A nanobody against a YdhG-like domain-containing protein

The starting design is a 117-residue nanobody that lays its three CDRs and part of its framework against a mostly helical patch of its target, a YdhG-like domain-containing protein.

Target: MGKSQTVEEFLSALSHRRIDDIRALRRILLGVDPGVSERIKWNAPSFCWAGDDRITMRLHPGDRLELILHRGVKTKDASTFRFVDPTGRIEWAAPDRGVVRINDPEADIEELVALAKAWFAATA

Starting binder: QVQLQESGGGLVQAGGSLRLSCAASGSITSGFVMGWYRQAPGKQRELVAVITSVFTNYADSVKGRFTISRDNAKNTVYLQMDSLRPEDTAVYYCNAFDLTNLSENYWGQGTQVTVSS

Folding the sequences together gives this model.
Amino acid sequence: MGKSQTVEEFLSALSHRRIDDIRALRRILLGVDPGVSERIKWNAPSFCWAGDDRITMRLHPGDRLELILHRGVKTKDASTFRFVDPTGRIEWAAPDRGVVRINDPEADIEELVALAKAWFAATA
Amino acid sequence: QVQLQESGGGLVQAGGSLRLSCAASGSITSGFVMGWYRQAPGKQRELVAVITSVFTNYADSVKGRFTISRDNAKNTVYLQMDSLRPEDTAVYYCNAFDLTNLSENYWGQGTQVTVSS
């Protein structure tokens, strides 16, 4: 059984114009709560809360840097799931799956921290 | 370094109100995301409300009943809790997340809120 690639190993091998922003975003998301962990999922850094992936980066194609907000791999019943977007920036694909475009993680740090705290809490 | 002191907890009848205060020893006017969390016995600590310089956000279970606010002149964050229910019984904690040093989360000692039926 092969060993999964660590986030650091992934980032060290990554050729991406926005690598410094990706590393800043990683630090921000890991710092949100001591219970957050990281792994590689969907060929990108993924941040886990309450035993499953909740926020996963999307890094391709090109210099794309986005966060996918989701409730893990398995589709869950979203008919009663509600999340009030404090930023107004989430592009929703489903009531419990959205996309946030990242321009400058350090300039947006206040919004990103508050959003991540809210999303982890809502999907616990 | 920031030290946080909560106050205003107590015993209250269902349907009643309480106002919690979180006084900070250091400036919290910028550079921090402030929040209230709660922990009931045997449960994990959960987010109740968060306040930034531009917006607030609430757990779904408290929305419409609780209001977070900030008084920058007094370096204090408040949680107004109305229409209290027995399930709101918990220790309530103030939290300050340092935006300039991402490894730093500051927590108060907590204040007990007990809602009798």

Nothing here is measured: structures and outcomes alike are computed predictions. Numbering runs sequentially along each chain, without an antibody scheme.

The binder's CDR3 sets Phe97, Leu99 and Leu102 on a largely nonpolar surface that includes target Ile28, Val32, Ile109 and Val113. CDR2 lies around target Glu110 and Pro86, while the framework meets target Lys117. Each round mutates the incumbent, the best binder so far.

Does the p.Val50Gly variant retain less affinity than the starting design? Prediction: yes, far less. In CDR2, Val50 only grazes target Ala114, yet with glycine the binder finds no reliable pose. So light a contact hardly explains this; valine may support the binder's own structure.

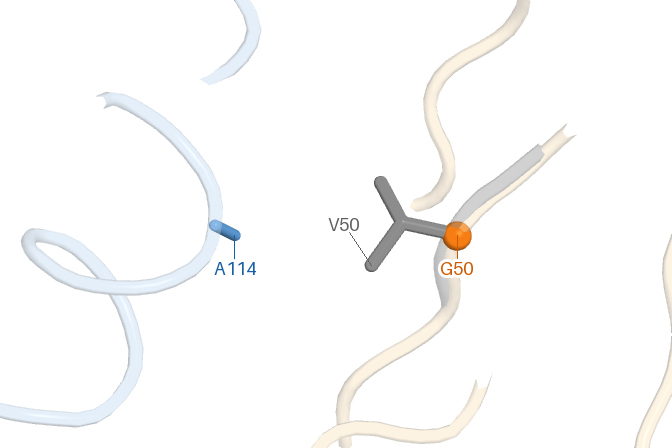
Binder p.Val50Gly, overlaid on the earlier pose beside Ala114, with the old side chain gray, the new orange and target residues blue. Only one of the repeated predictions is pictured each time, with dashes for its possible hydrogen bonds; only those that persist from model to model count as bonds in the text.

Does p.Leu99Asn weaken or strengthen the binder's grip? Prediction: it weakens it greatly. Leu99 rests against target Ile109, Glu110 and Val113, whereas the asparagine variant cannot be placed with confidence. A polar amide probably suits this greasy surface poorly.

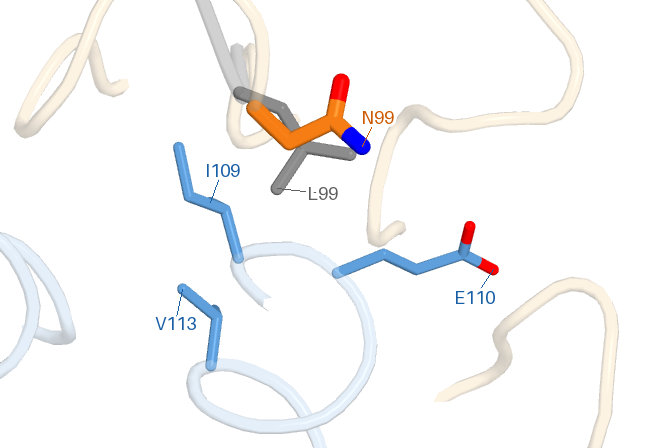
Binder p.Leu99Asn with target Ile109, Glu110 and Val113.

Does binding rise after p.Val54Arg? Prediction: yes, it rises. Valine at this CDR2 position has no lasting contact, while arginine's long, positive side chain forms a salt bridge with target Glu111. The mutation is kept.

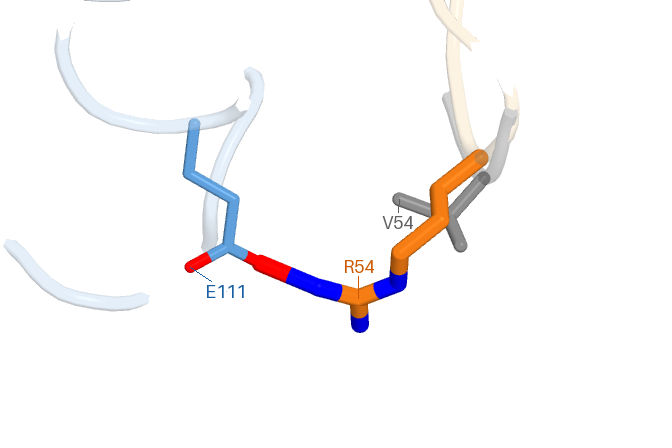
Binder p.Val54Arg with target Glu111.

How should p.Phe97Lys rank against the incumbent? Prediction: far below it. The ring covers target Gly31, Val32, Val113 and Lys117, and with lysine no dependable pose emerges. The likely cost is a positive charge on a nonpolar patch, beside the target's own lysine.

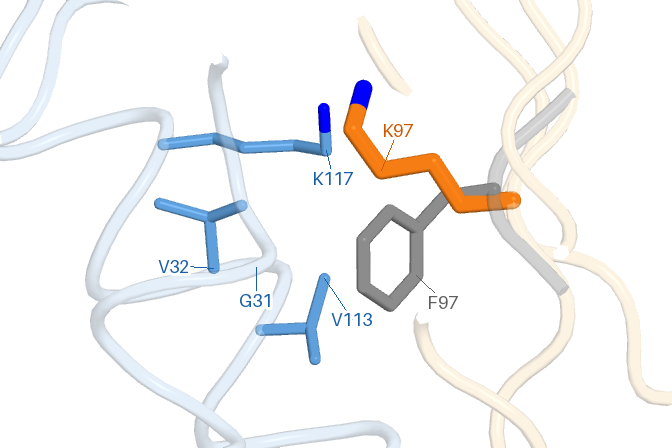
Binder p.Phe97Lys, overlaid on the earlier pose, with target Gly31, Val32, Val113 and Lys117.

True or false: p.Phe97Leu boosts affinity? Prediction: true, affinity goes up. Leucine only brushes the residues the ring covered, and binder Leu102 leaves target Arg27, but binder Thr52 and the Arg54 backbone gain hydrogen bonds to target Glu110. Perhaps CDR2 now seats better. Leu97 is carried forward.

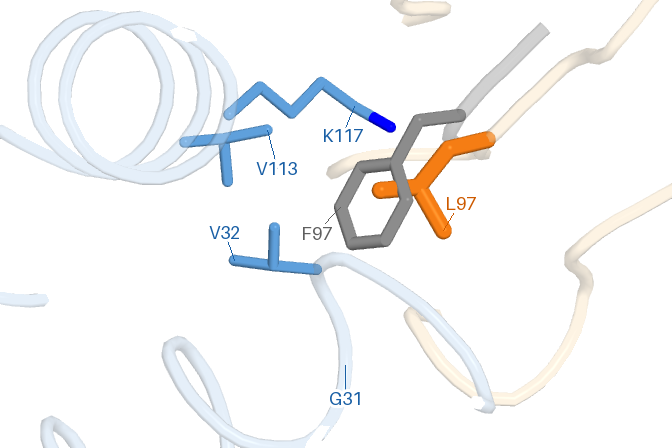
Binder p.Phe97Leu with target Gly31, Val32, Val113 and Lys117.

Frankly, is p.Leu97Trp bad news for binding? Prediction: no, it is roughly neutral. Tryptophan replaces leucine's light touch with packing against target Ile28, Gly31, Val32 and Val113. Among other changes, binder Asn105 gains a hydrogen bond to the target's Gly31 backbone, while binder Val33 loses target Lys117. Fuller contact brings no clear advantage, so leucine stays.

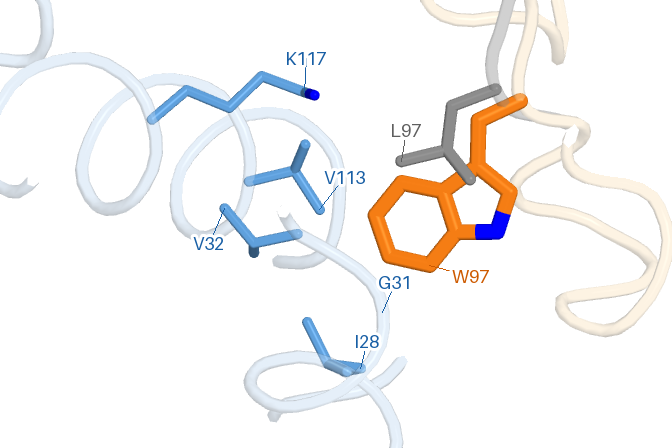
Binder p.Leu97Trp with target Ile28, Gly31, Val32, Val113 and Lys117.

Does the p.Leu97Arg variant retain less affinity than the incumbent? Prediction: yes, much less. Leucine skims the patch around target Val32 and Val113; arginine leaves the binder without a convincing placement. As with lysine, positive charge seems unwelcome here.

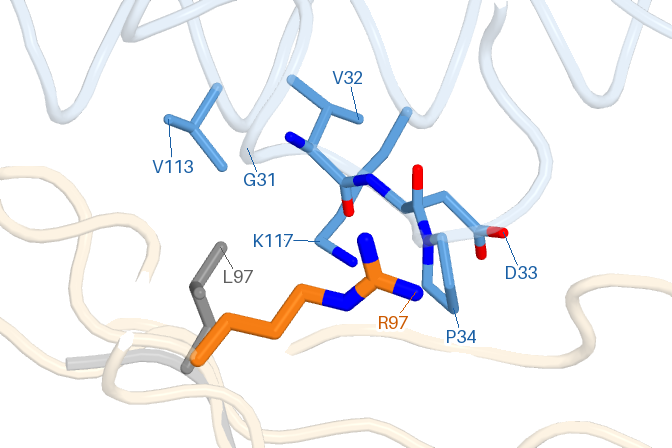
Binder p.Leu97Arg, overlaid on the earlier pose, with target Gly31, Val32, Asp33, Pro34, Val113 and Lys117.

Would you say p.Arg54Val weakens or strengthens the grip? Prediction: it weakens it. Arginine's salt bridge to target Glu111 and backbone hydrogen bond to target Glu110 give way to a faint touch on Glu110. Binder Arg45 also loses a salt bridge to target Asp33. Valine apparently offers the acidic pair little, and arginine remains.

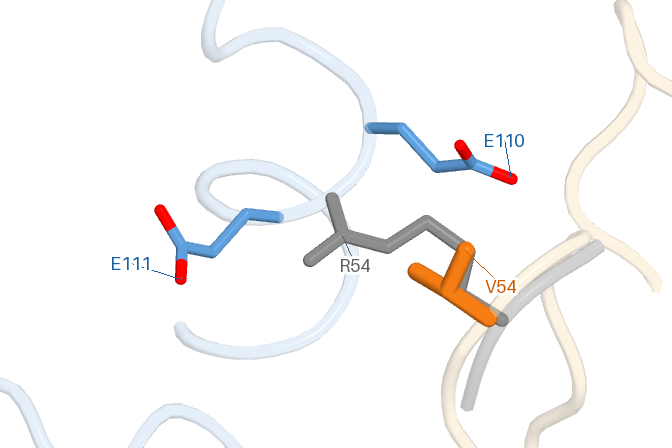
Binder p.Arg54Val with target Glu110 and Glu111.

Does binding rise after p.Asn57Val? Prediction: yes, it rises. In CDR2, asparagine scarcely reaches target Val84, Pro86 and Ala118, whereas valine nestles against Pro86, Ala114 and Ala118. A compact hydrophobic group plausibly matches these nonpolar neighbors better. Val57 joins the incumbent.

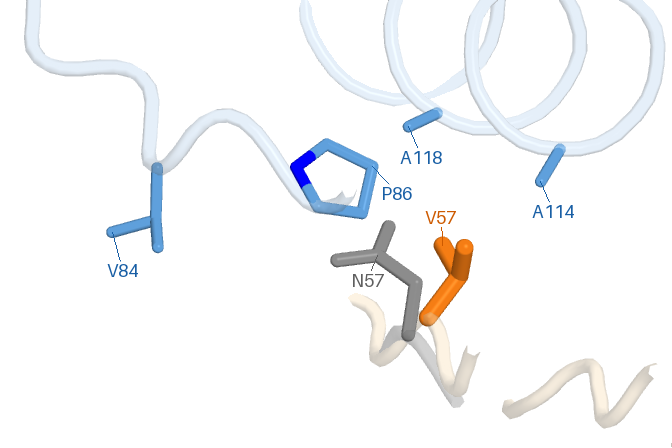
Binder p.Asn57Val with target Val84, Pro86, Ala114 and Ala118.

Where does p.Leu99Ile rank against the incumbent? Prediction: below it. Isoleucine keeps target Ile109 and Glu110 but loses Val113, which binder Val33 picks up, and binder Thr52 loses its hydrogen bond to Glu110. Since leucine and isoleucine are isomers, shape appears to matter alongside hydrophobicity.

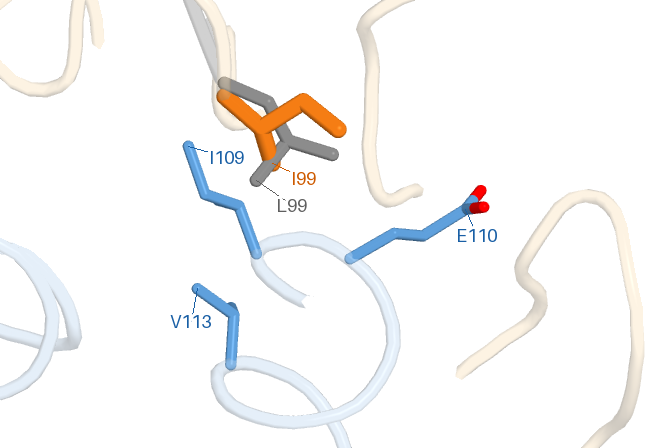
Binder p.Leu99Ile with target Ile109, Glu110 and Val113.

True or false: p.Leu102Glu increases affinity? Prediction: false, affinity goes down. This CDR3 leucine lies against target Ile28, Gly31 and Ile109, while glutamate merely grazes target Arg27, forming no salt bridge. The lost nonpolar packing probably outweighs a new hydrogen bond from binder Asn105 to the target's Gly31 backbone.

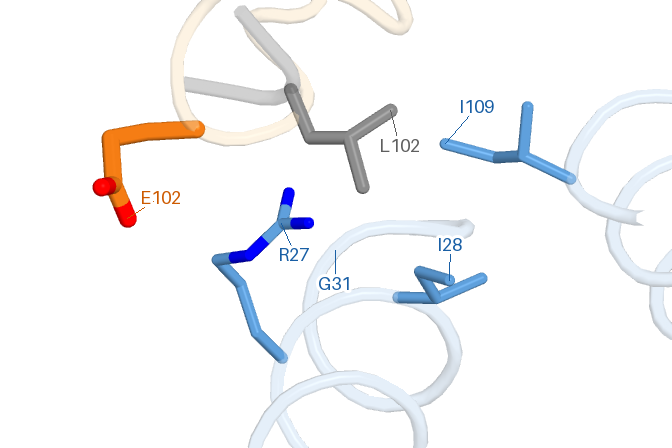
Binder p.Leu102Glu with target Arg27, Ile28, Gly31 and Ile109.

With Val57 now in the binder, is p.Leu97Arg bad news? Prediction: yes, binding suffers badly. Leucine's light contacts again give way to an uncertain pose, consistent with charge being costly near target Val113 and Lys117.

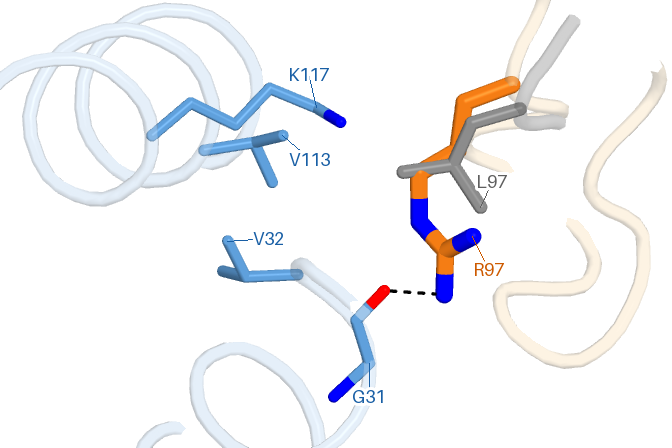
Binder p.Leu97Arg with target Gly31, Val32, Val113 and Lys117.

Does the p.Leu99Gly variant hold less affinity than the incumbent? Prediction: yes, far less. Of leucine's packing against target Ile109, Glu110 and Val113, only a trace at Ile109 survives. Binder Thr52 and Arg54 also lose their hydrogen bonds to Glu110, suggesting that this CDR3 side chain helps position CDR2.

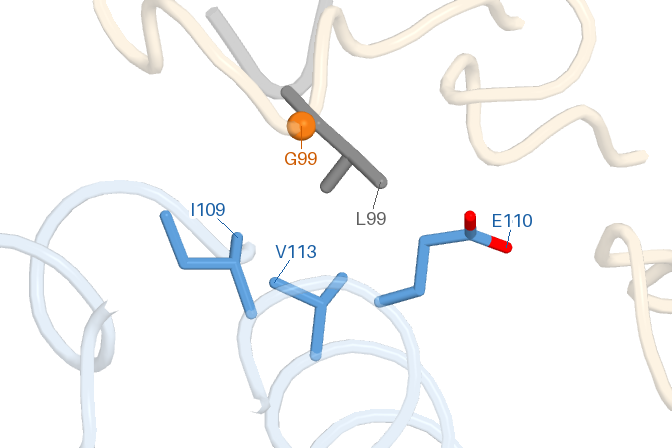
Binder p.Leu99Gly with target Ile109, Glu110 and Val113.

Does p.Thr52Asp loosen or tighten the grip? Prediction: it loosens it sharply. In CDR2, threonine touches and hydrogen-bonds to target Glu110. Aspartate holds no stable contact and the binder shifts, probably because the two negative charges repel.

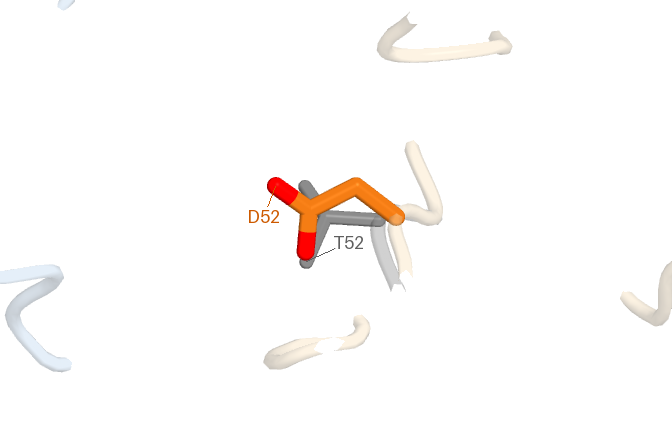
Binder p.Thr52Asp, with the old binder laid onto the new pose and no target residue near enough to draw.

Does binding rise after p.Leu97Phe? Prediction: no, it falls. The restored ring presses more fully than leucine on target Gly31, Val32, Val113 and Lys117, but the hydrogen bonds from binder Thr52 and Arg54 to target Glu110 disappear. That trade may be the cause; bulk alone is unlikely to be, since tryptophan is tolerated.

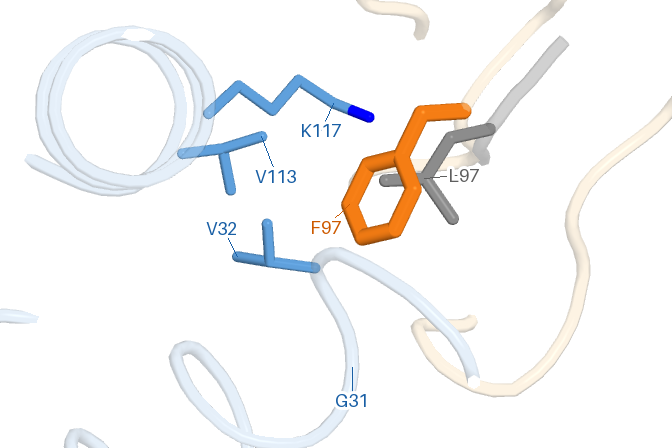
Binder p.Leu97Phe with target Gly31, Val32, Val113 and Lys117.

How should p.Phe55Gln rank against the incumbent? Prediction: below it. This CDR2 ring spans target Thr87, Glu110, Glu111 and Ala114. Glutamine instead hydrogen-bonds to the target's Pro86 backbone, while binder Thr52 and Arg54 lose their bonds to Glu110. The new bond seems a poor exchange for broad packing.

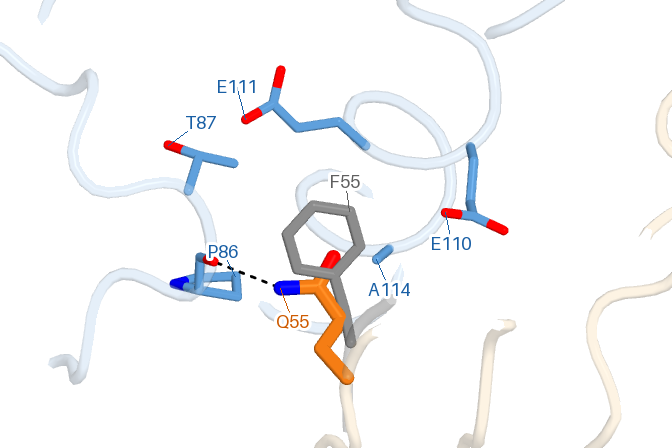
Binder p.Phe55Gln with target Pro86, Thr87, Glu110, Glu111 and Ala114.

True or false: p.Leu99Lys boosts affinity? Prediction: false, affinity drops steeply. Lysine still lies against target Ile109 and Glu110, and even forms a salt bridge with the latter. But it loses target Val113, and binder Thr52 and Arg54 no longer hydrogen-bond to Glu110. The charge pair presumably cannot repay those losses and the cost of shedding water.

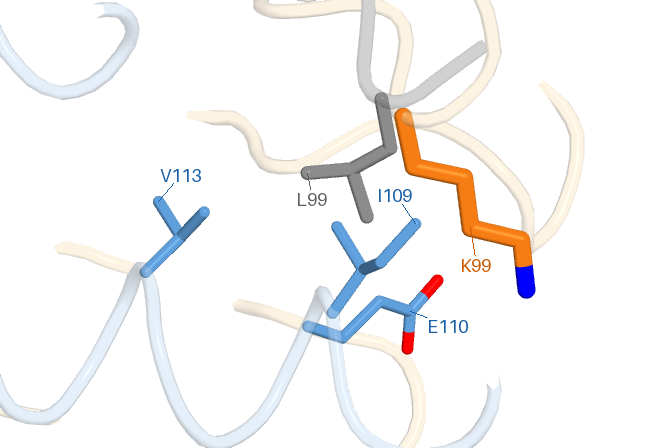
Binder p.Leu99Lys with target Ile109, Glu110 and Val113.

Is p.Arg54Asn bad news for binding? Prediction: no, it is about neutral. In this incumbent, arginine touches target Glu110 and makes a backbone hydrogen bond to it, without the earlier salt bridge to Glu111. Asparagine keeps those contacts and adds a side-chain bond to Glu110, as binder Ser53 loses one. Positive charge therefore looks dispensable, though arginine is retained.

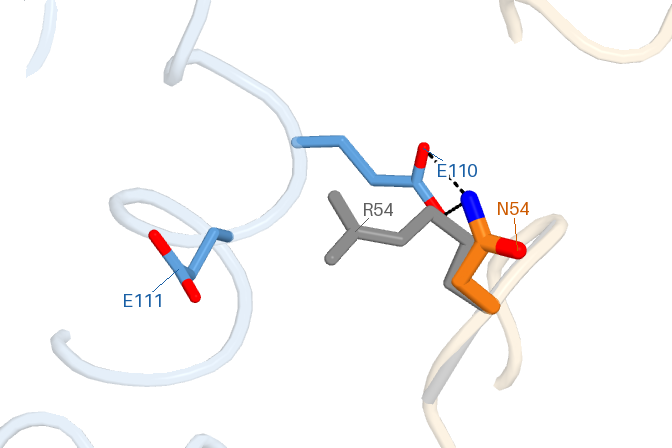
Binder p.Arg54Asn with target Glu110 and Glu111.

The best design overall is p.Val54Arg/p.Asn57Val/p.Phe97Leu. It is predicted to bind far better than the start, with a confidently modelled interface.

Final binder: QVQLQESGGGLVQAGGSLRLSCAASGSITSGFVMGWYRQAPGKQRELVAVITSRFTVYADSVKGRFTISRDNAKNTVYLQMDSLRPEDTAVYYCNALDLTNLSENYWGQGTQVTVSS

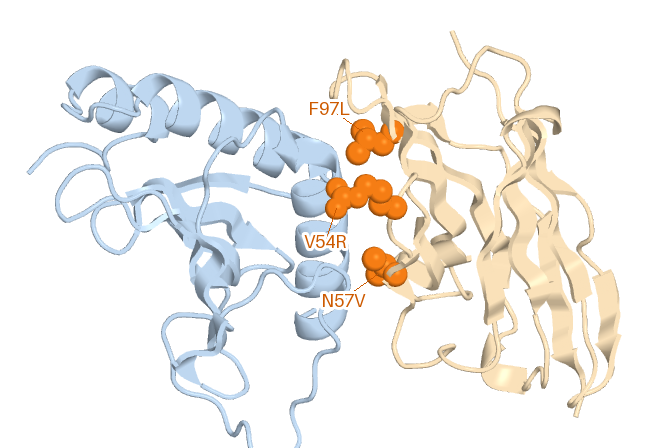
The final complex, target pale blue and binder pale orange, with the side chains from p.Val54Arg/p.Asn57Val/p.Phe97Leu as orange spheres.

What, then, does this target want from a binder? The predictions favor hydrogen bonds from binder Thr52, Ser53 and position 54 to target Glu110, with a polar residue, arginine or asparagine, at 54. Around them they favor nonpolar packing: the binder's Phe55 ring over target Ala114, Val57 beside target Pro86, Leu99 across target Ile109 and Val113, and Leu102 against target Ile28. Binder position 97 does best with leucine or tryptophan. Binder Val50 is worth preserving; in the final model it meets target Lys117 alongside binder Val33, Tyr37 and Leu47, which remain untested.

In the binder, the predictions disfavor positive charge at 97 or 99, acidic residues at 52 or 102, glycine at 50 or 99, and polar amides at 55 or 99. Even isoleucine falls short at 99. Above all, they favor judging each new contact together with what it displaces, especially around target Glu110.